# Shaping a nanobody against a 4Fe-4S ferredoxin-type protein

The target was a 4Fe-4S ferredoxin-type domain-containing protein from Eubacteriales, possibly represented here by just one domain.

Target sequence: MQDYIFATITGQVVFDYERCRQCEGKPCVASCPAGVLKLEGDVPVLAMDAEQVRKGKCTECLACELECHFQGAGGLKIELPIPGLDALMGVK

Its site combined a loop around T59, E60 and C61, a helical stretch bearing L66, E67 and F70, and a greasy region running from I82 to M89. The binder was a nanobody, numbered sequentially along its chain.

Starting nanobody: QVQLQESGGGLVQAGGSLRLSCAVSGIHGHPDLDYWYRQAPGKQRELVAIININGHSAYADSAKGRFTISRDNTKNTVYLQMDNLKPEDTAVYYCNAHWNHRHYWGQGTQVTVSS

Here is the predicted structure of the unmutated complex.
């Protein structure tokens, strides 16, 4: 279930907030080198204007998704135009 | 100009090892994401491994347990250590970097594993 989506230059970031509410630590927030995420209650949200993120504040480095996958509950997915990425990350 | 140069390919017997390198030049800082593809003759490109700026990595099932991706930030160089090589690993290996919202490819390095 997709509860929140924001655009990046080449793709988008998608959150399943049901999974995010089950996530302890929210490692996605601290992992972002550009600081584009913050906590709002039990879920991550943008820490800045969505237009800034769409124009490139998010560098598309996958840090938040990888931390979410390895240390979180898997509620964050990044969709980028990289052939084979979804299969490698186990995303459907 | 951003340039990626692969090296370290060659001919090796099955069971052997190779270490591929990908040197990145022409950027400020480090790539946000580095990854390796491979392409065997007549086949589609296969994503083999990724490593991000935080050092986390992920692997295709065909590479797990045998290949290790790593990065040396002092040299802006990404490595693919390939152990227990098999003939089916024969392919041209390409490094790729994501930096400044663009993807850059190297020219490829040939890996040939003889039985």
């Amino acid at each position: 279930m997709q509860d929140y989506i924001f655009a990046t230059i080449t793709g988008q970031v998608v959150f399943d907030y049901e999974r995010c509410r089950q996530c302890e630590g929210k490692p996605c927030v601290a992992s972002c080198p550009a600081g584009v995420l913050k906590l709002e209650g039990d879920v991550p949200v943008l820490a800045m204007d969505a237009e800034q993120v769409r124009k490139g504040k998010c560098t598309e480095c996958l840090a938040c998704e990888l931390e979410c996958h390895f240390q979180g509950a898997g509620g964050l997915k990044i969709e980028l135009p990289i052939p084979g990425l979804d299969a490698l990350m186990g995303v459907k | 100009q951003v340039q990626l140069q692969e090296s370290g390919g060659g001919l090796v017997q099955a069971g052997g090892s190779l270490r591929l390198s990908c040197a990145v030049s022409g950027i400020h800082g480090h790539p946000d994401l580095d990854y390796w593809y491979r392409q065997a003759p007549g086949k589609q490109r296969e994503l083999v491994a990724i490593i991000n700026i935080n050092g986390h990595s992920a692997y295709a099932d065909s590479a797990k347990g045998r290949f290790t991706i790593s990065r040396d930030n002092t040299k802006n160089t990404v490595y693919l250590q390939m152990d227990n090589l098999k003939p089916e690993d024969t392919a041209v290996y390409y490094c790729n970097a994501h930096w400044n919202h663009r993807h850059y490819w190297g020219q490829g390095t040939q890996v040939t594993v003889s039985s």

All structures and outcomes below were computed, not measured. Each step made one or more replacements in the parent sequence, meaning the best design up to that point, and was judged against it.

## Step 1: H56R+S57L+Y59F

Variant H56R+S57L+Y59F behaved as an improved binder in the prediction and became the parent sequence. In CDR2, binder H56 had rested against target L66 and F70 and hydrogen-bonded to target E67. Arginine kept that packing and formed a salt bridge with E67. Binder positions 57 and 59 only grazed the target before and after, so the charge pair was the likeliest source of the gain, although it was not tested alone.

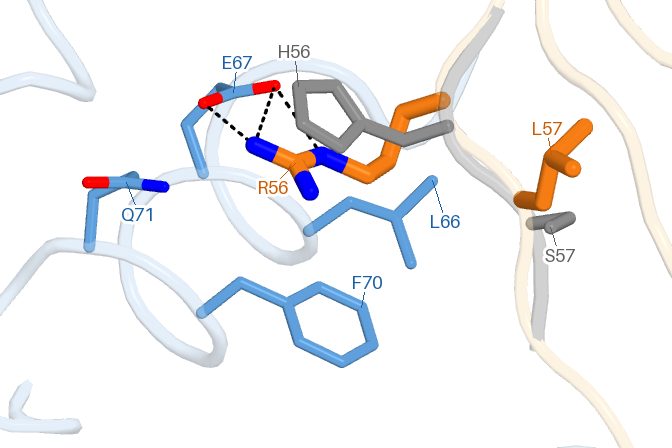
H56R and S57L beside target L66, E67 and F70, with old side chains gray, new ones orange and target residues blue. The close-ups each come from a single predicted structure, whose polar contacts are dashed; only those that persist from model to model count as bonds in the text.

## Step 2: D32N+R56H+A58P

With D32N+R56H+A58P, predicted affinity fell sharply. No reliable binding arrangement emerged, leaving no new contacts to inspect. Histidine gave up the arginine that paired with target E67, and proline may have distorted the binder's backbone where A58 had met target L88. The parent sequence stayed.

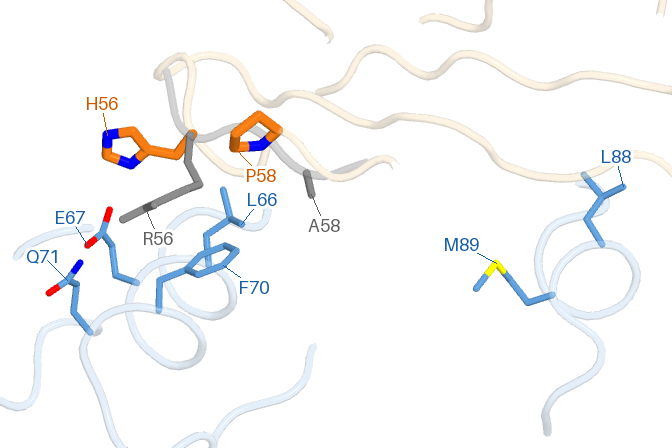
R56H and A58P near target E67, F70 and L88.

## Step 3: L33Y+N52D+F59E

The L33Y+N52D+F59E variant was predicted to bind far less strongly than the parent sequence, and could not be placed on the target with confidence. Binder L33 had lain against target L62, and binder N52 against target L66. A bulky ring and a negative charge may have suited these leucines poorly, but the three replacements could not be separated.

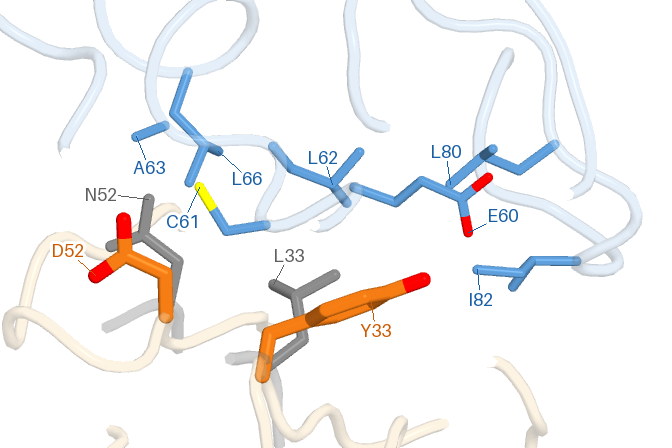
L33Y and N52D near target C61, L62 and L66.

## Step 4: D32A

Variant D32A was modelled as a binder roughly equivalent to the parent sequence, which was retained. In CDR1, alanine still touched target C61 but could not make the aspartate's hydrogen bond to target T59. Binder H98 also lost its bond to the T59 backbone. Both bonds appeared dispensable, perhaps because water can satisfy such polar groups about as well as a partner protein can.

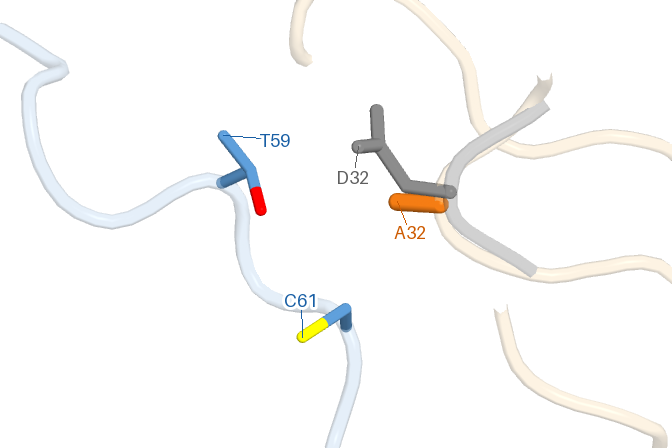
D32A beside target T59 and C61.

## Step 5: L33M+Y35R+R56K

The replacements L33M+Y35R+R56K brought a steep drop in predicted affinity, with no dependable model of the complex. Lysine preserved the charge that had paired with target E67, though with shorter reach and fewer hydrogen-bond donors. Arginine put a charge where binder Y35 had covered hydrophobic target I82. Either change, or methionine beside target L62, could have contributed.

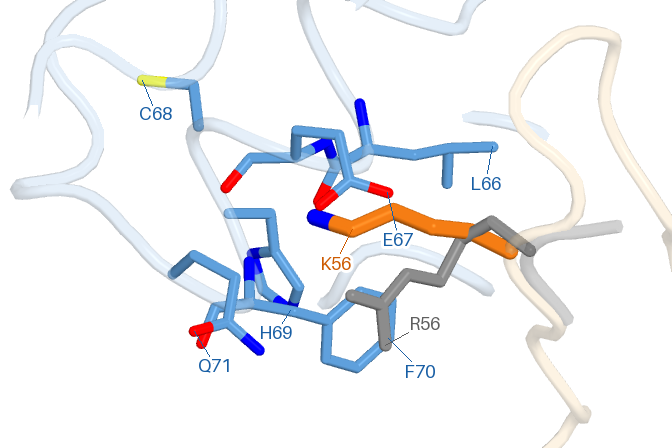
R56K near target L66, E67 and F70, with the variant laid onto the earlier design's pose.

## Step 6: N52Y+L57W

Binding was assessed for N52Y+L57W, and the variant was expected to bind much less strongly than the parent sequence. Its position on the target was left uncertain. Binder N52 had sat against target L66, whereas binder L57 had hardly reached target F70, so crowding by tyrosine at 52 was a plausible but unproven explanation.

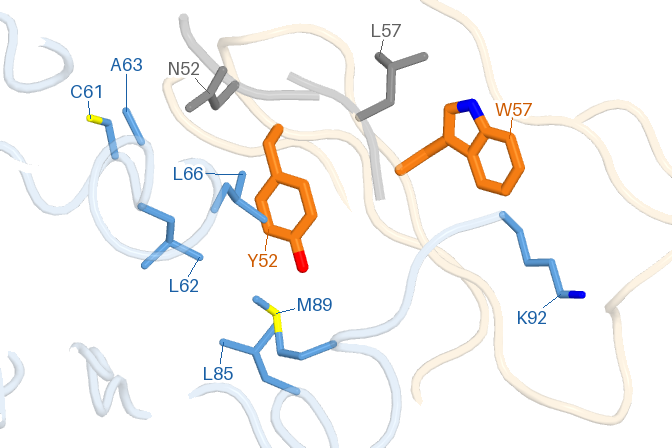
N52Y and L57W with target C61, L62, L66 and M89.

## Step 7: I50L+A58M

Variant I50L+A58M behaved as a better binder in the model and became the new parent sequence. Binder A58 had touched only target L88, but the long, flexible methionine reached L66, F70, L88 and M89, spanning two helical stretches of the target. Binder position 50 kept its L88 contact, and binder R56 gained packing against target E67. Filling this hydrophobic patch probably drove the gain, though leucine may have shared the credit.

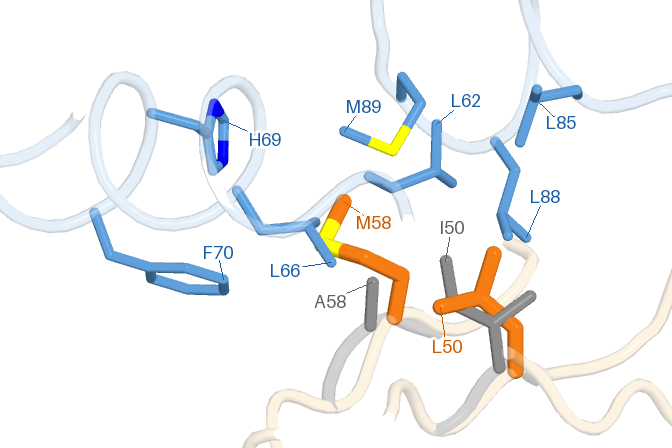
A58M and I50L among target L66, F70, L88 and M89.

## Step 8: L50I+R56H+H98Y

Under L50I+R56H+H98Y, predicted affinity fell, and the parent sequence stood. Binder I50 still met target L88, and Y98 in CDR3 gained a hydrogen bond to target E60. However, binder H56 exchanged the salt bridge to target E67 for a hydrogen bond and lost target F70, while picking up A63. Binder N52 and H101 also lost contacts. The new bond apparently could not offset these losses.

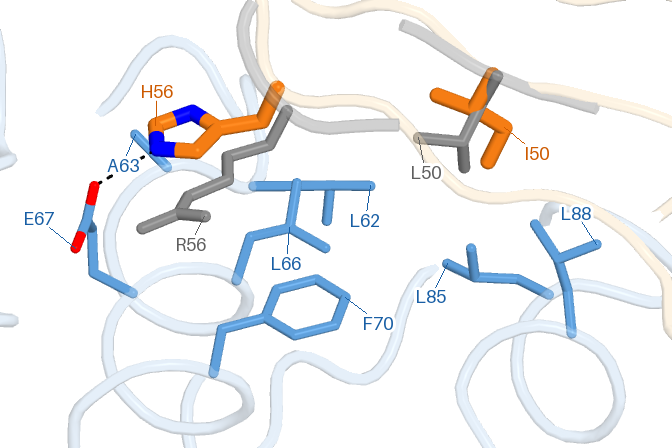
R56H and L50I near target A63, E67, F70 and L88.

## Step 9: L50Q

The L50Q variant was computed to bind far less strongly than the parent sequence, and no convincing complex formed. Because this replacement came alone, it showed that binder position 50 mattered. Leucine had nestled against target L88, and a polar amide in that oily setting would probably shed water without finding hydrogen-bond partners.

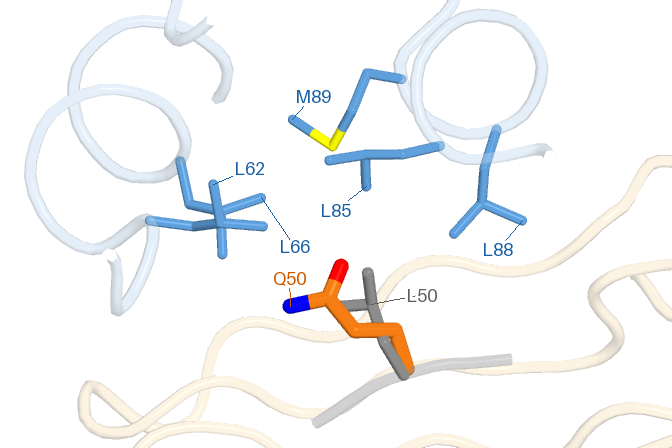
L50Q near target L62, L85 and L88, with the variant laid onto the earlier design's pose.

## Step 10: N52S+I53L+H98I

Variant N52S+I53L+H98I was predicted to be about equivalent to the parent sequence and was not kept. Binder S52 preserved asparagine's hydrogen bond to the target C61 backbone but no longer touched target L66, which binder L50 now reached. Binder L53 added target P33 to its C61 contact, while binder I98 only skimmed the surface and N54 lost its bond to the target S31 backbone. Gains and losses may simply have cancelled.

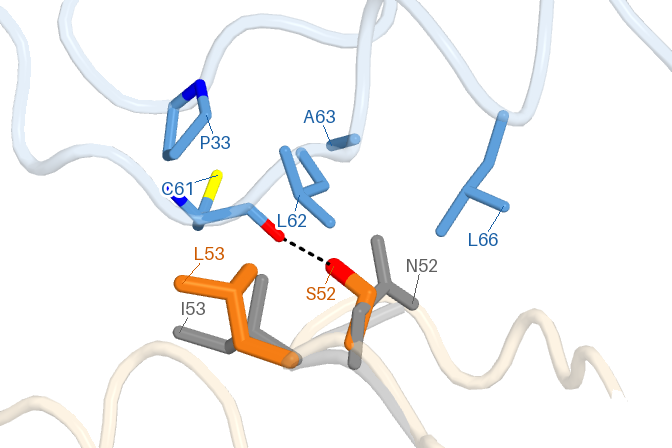
N52S and I53L beside target P33, C61 and L66.

## Step 11: L33V

With L33V in CDR1, predicted affinity rose, and this variant became the parent sequence. Valine touched target C61 and L62, just as leucine had, so its own contacts did not explain the gain. Framework residue L47 of the binder newly reached target L85, hinting that the shorter side chain let the surfaces settle closer.

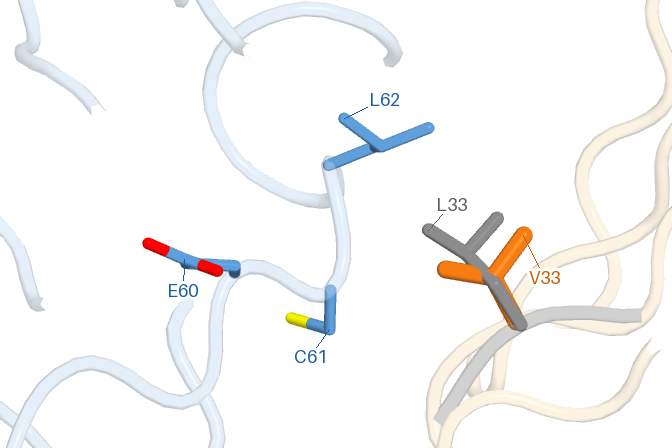
L33V beside target E60, C61 and L62.

## Step 12: L50G+M58I

The L50G+M58I variant was expected to bind much less strongly than the parent sequence, and it sat differently on the target. Glycine, having no side chain, abandoned the contacts of binder L50 with target L62 and L88. Binder I58 met target L66, E67 and F70 but lost L88 and M89. Both replacements thus released L88, which may have been why the binder shifted.

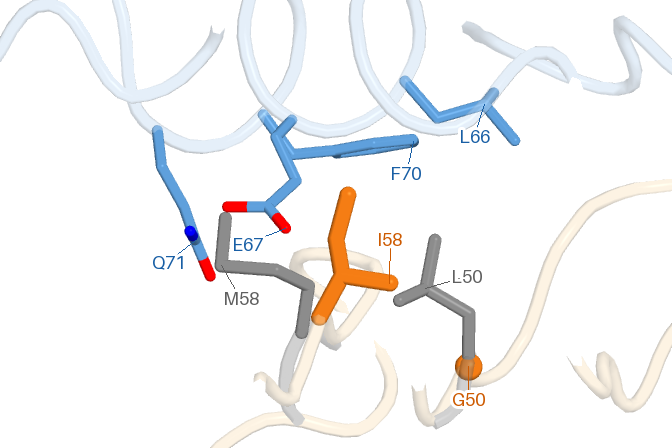
M58I and L50G with target L66, E67 and F70, the old binder laid onto the new pose.

## Step 13: D32N+R102Q

Variant D32N+R102Q behaved much like the parent sequence in predicted binding and did not replace it. Binder N32 kept the hydrogen bond to target T59 and the contact with target C61, while binder position 102 made no lasting contact in either form. As with D32A, a negative charge at 32 seemed unnecessary.

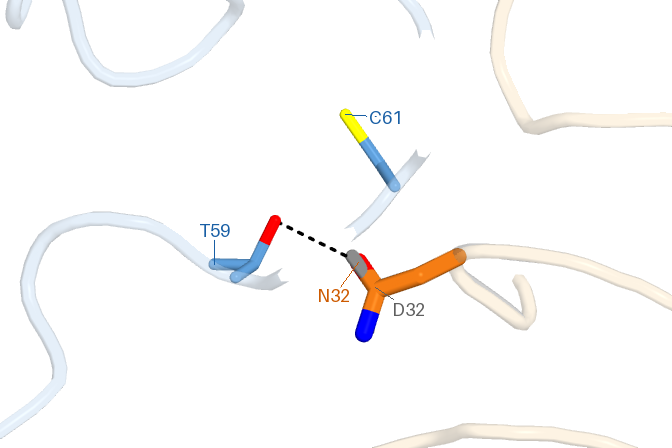
D32N beside target T59 and C61.

## Step 14: Y35R+F59Y

Through Y35R+F59Y, predicted affinity fell greatly. Binder R35 still touched target I82, binder position 59 remained at the fringe of target L88, and binder H98 gained contact with target E60. The contacts alone therefore did not account for the loss. A reasonable inference was that charged arginine made a poor substitute for an aromatic ring against isoleucine, consistent with step 5.

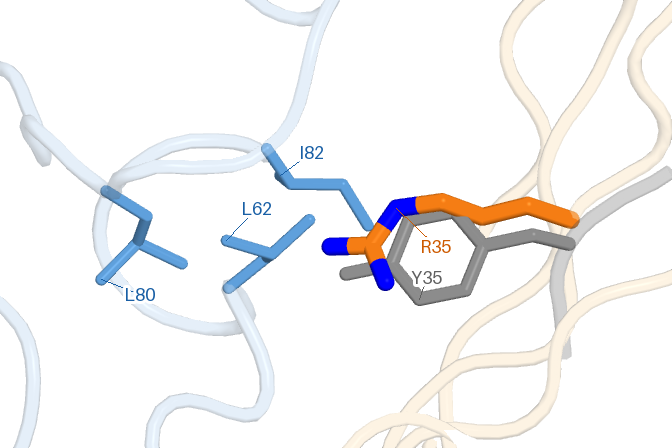
Y35R near target L62, L80 and I82.

## Step 15: D32N+V33A+R56T

When binding was modelled for D32N+V33A+R56T, the variant bound far less strongly than the parent sequence. Binder N32 kept its contacts, but binder A33 lost target L62 and only brushed C61, suggesting that alanine was too small. Binder T56 offered target E67 a hydrogen bond in place of the salt bridge, and binder M58 lost target L66. New packing by binder Y35, Y37 and H98 did not appear to compensate.

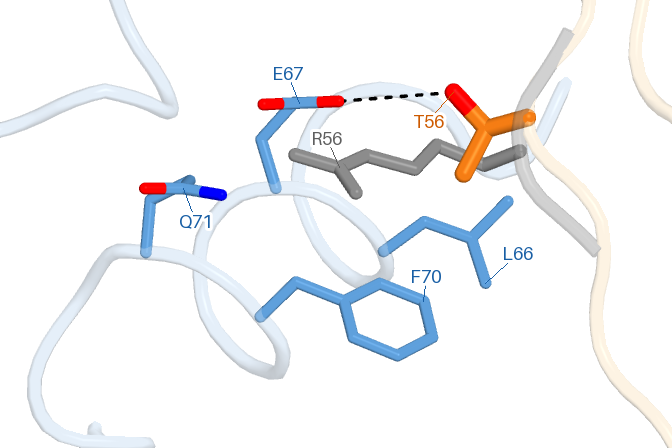
R56T beside target L66, E67 and F70.

## Step 16: L50V+L57Y+M58F

Variant L50V+L57Y+M58F was predicted to be a badly compromised binder. The shorter binder V50 scarcely reached target L62 and L88. Binder F58 kept target F70, L88 and M89 but traded L66 for H69, while binder Y57 stayed peripheral and I53 lost target C61. All three new side chains were largely nonpolar, so shape and reach seemed to matter as well as greasiness.

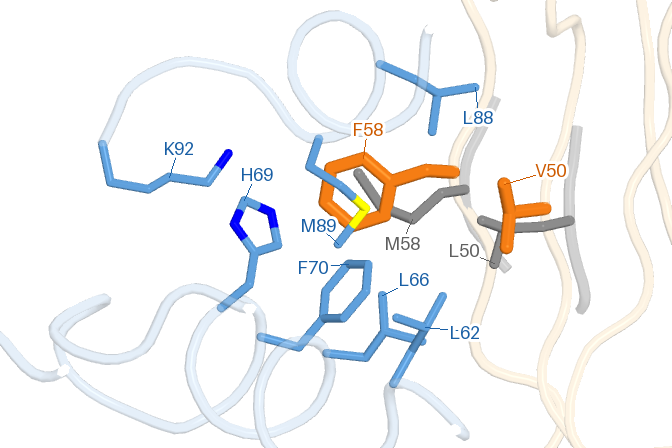
M58F and L50V among target L62, H69, F70, L88 and M89.

## Step 17: D32N+R56H+F59Y

With D32N+R56H+F59Y, computed affinity declined. Binder H56 hydrogen-bonded to target E67 but lacked arginine's salt bridge and its contact with target F70. This time binder N32 missed its bond to target T59, and binder L47 and H101 also lost contacts. Binder Y59 stayed at the margin, leaving position 56 as the main suspect.

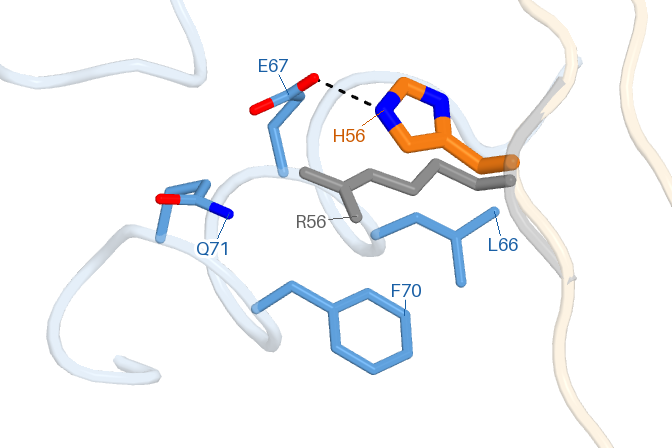
R56H beside target L66, E67 and F70.

## Step 18: D32N+R56H

The D32N+R56H variant was predicted to bind less strongly than the parent sequence, so F59Y was not needed for the preceding loss. Binder H56 again gave up the salt bridge and target F70, and binder N32 again missed target T59. Since D32N had been tolerated in step 13, the evidence pointed to the shorter, mostly uncharged histidine. The much larger drop in step 2 now suggested an added cost from A58P, though that step had an earlier parent sequence.

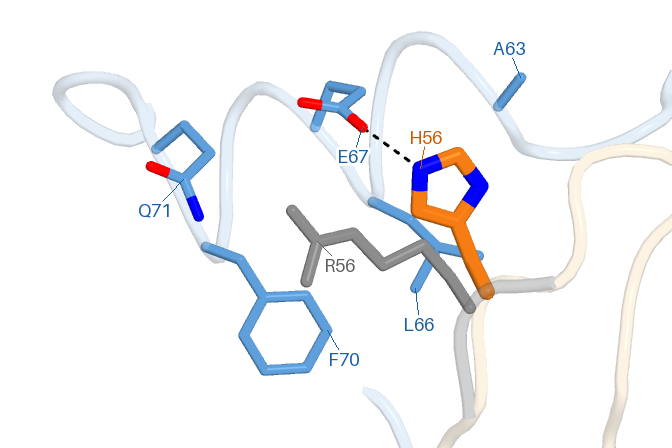
R56H near target A63, L66, E67 and F70.

## Step 19: L50M+N52V+R56I

Variant L50M+N52V+R56I behaved as a severely compromised binder in the prediction. Binder M50 added target L66 and L85, and binder V52 added target L62 and A63. Yet V52 lost the hydrogen bond to the target C61 backbone, and binder I56 lay against target E67 with no way to pair with its charge. Binder V33, L47 and I53 lost contacts too. Extra hydrophobic contact seemed a poor trade for those polar partners.

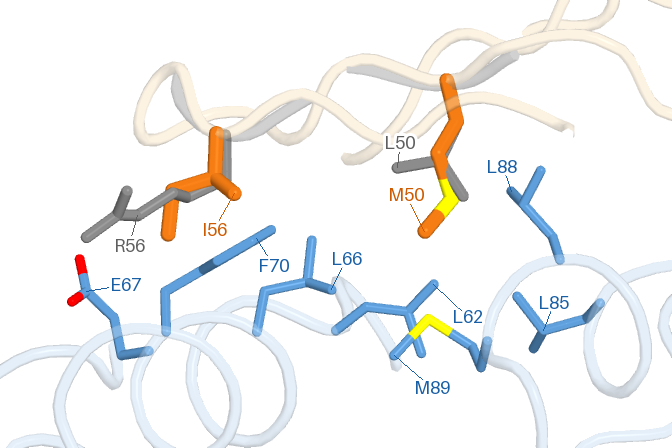
L50M and R56I among target L62, L66, E67 and L88.

## The resulting design

The best design was the parent sequence from step 11, carrying L33V+I50L+H56R+S57L+A58M+Y59F. It was predicted to bind far better than the starting nanobody, with a confidently modelled interface.

Final nanobody: QVQLQESGGGLVQAGGSLRLSCAVSGIHGHPDVDYWYRQAPGKQRELVALININGRLMFADSAKGRFTISRDNTKNTVYLQMDNLKPEDTAVYYCNAHWNHRHYWGQGTQVTVSS

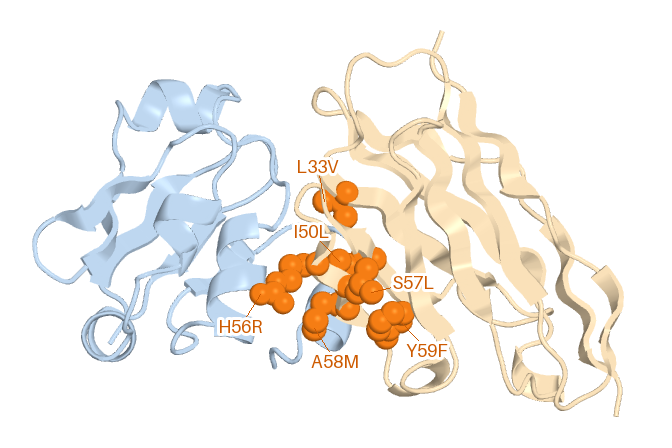
The whole final complex, with the target pale blue, the binder pale orange and side chains that differ from the start as orange spheres.

## What this target wants from a binder

The predictions favored a well-fitted hydrophobic center built mainly from CDR2. Leucine at binder position 50 covered target L62 and L88, and methionine at 58 spanned target L66, F70, L88 and M89. Arginine at binder position 56 both paired with target E67 and lay against F70. In CDR1, they favored compact valine at 33 against target C61 and L62, and tyrosine at 35 over target I82. A small polar side chain at binder position 52 could bond to the target C61 backbone.

Binder Y37, L47, N54, H101 and H103 also made contacts but were never varied. Binder position 32 tolerated alanine and asparagine, and positions 57, 59 and 102 had little direct contact.

The predictions argued most directly against glutamine at binder position 50. From combined replacements, and so less certainly, they also disfavored shrinking 50 or shrinking 33 to alanine, giving up arginine at 56, placing arginine at 35, putting tyrosine or aspartate at 52, and exchanging methionine at 58 for proline, isoleucine or phenylalanine.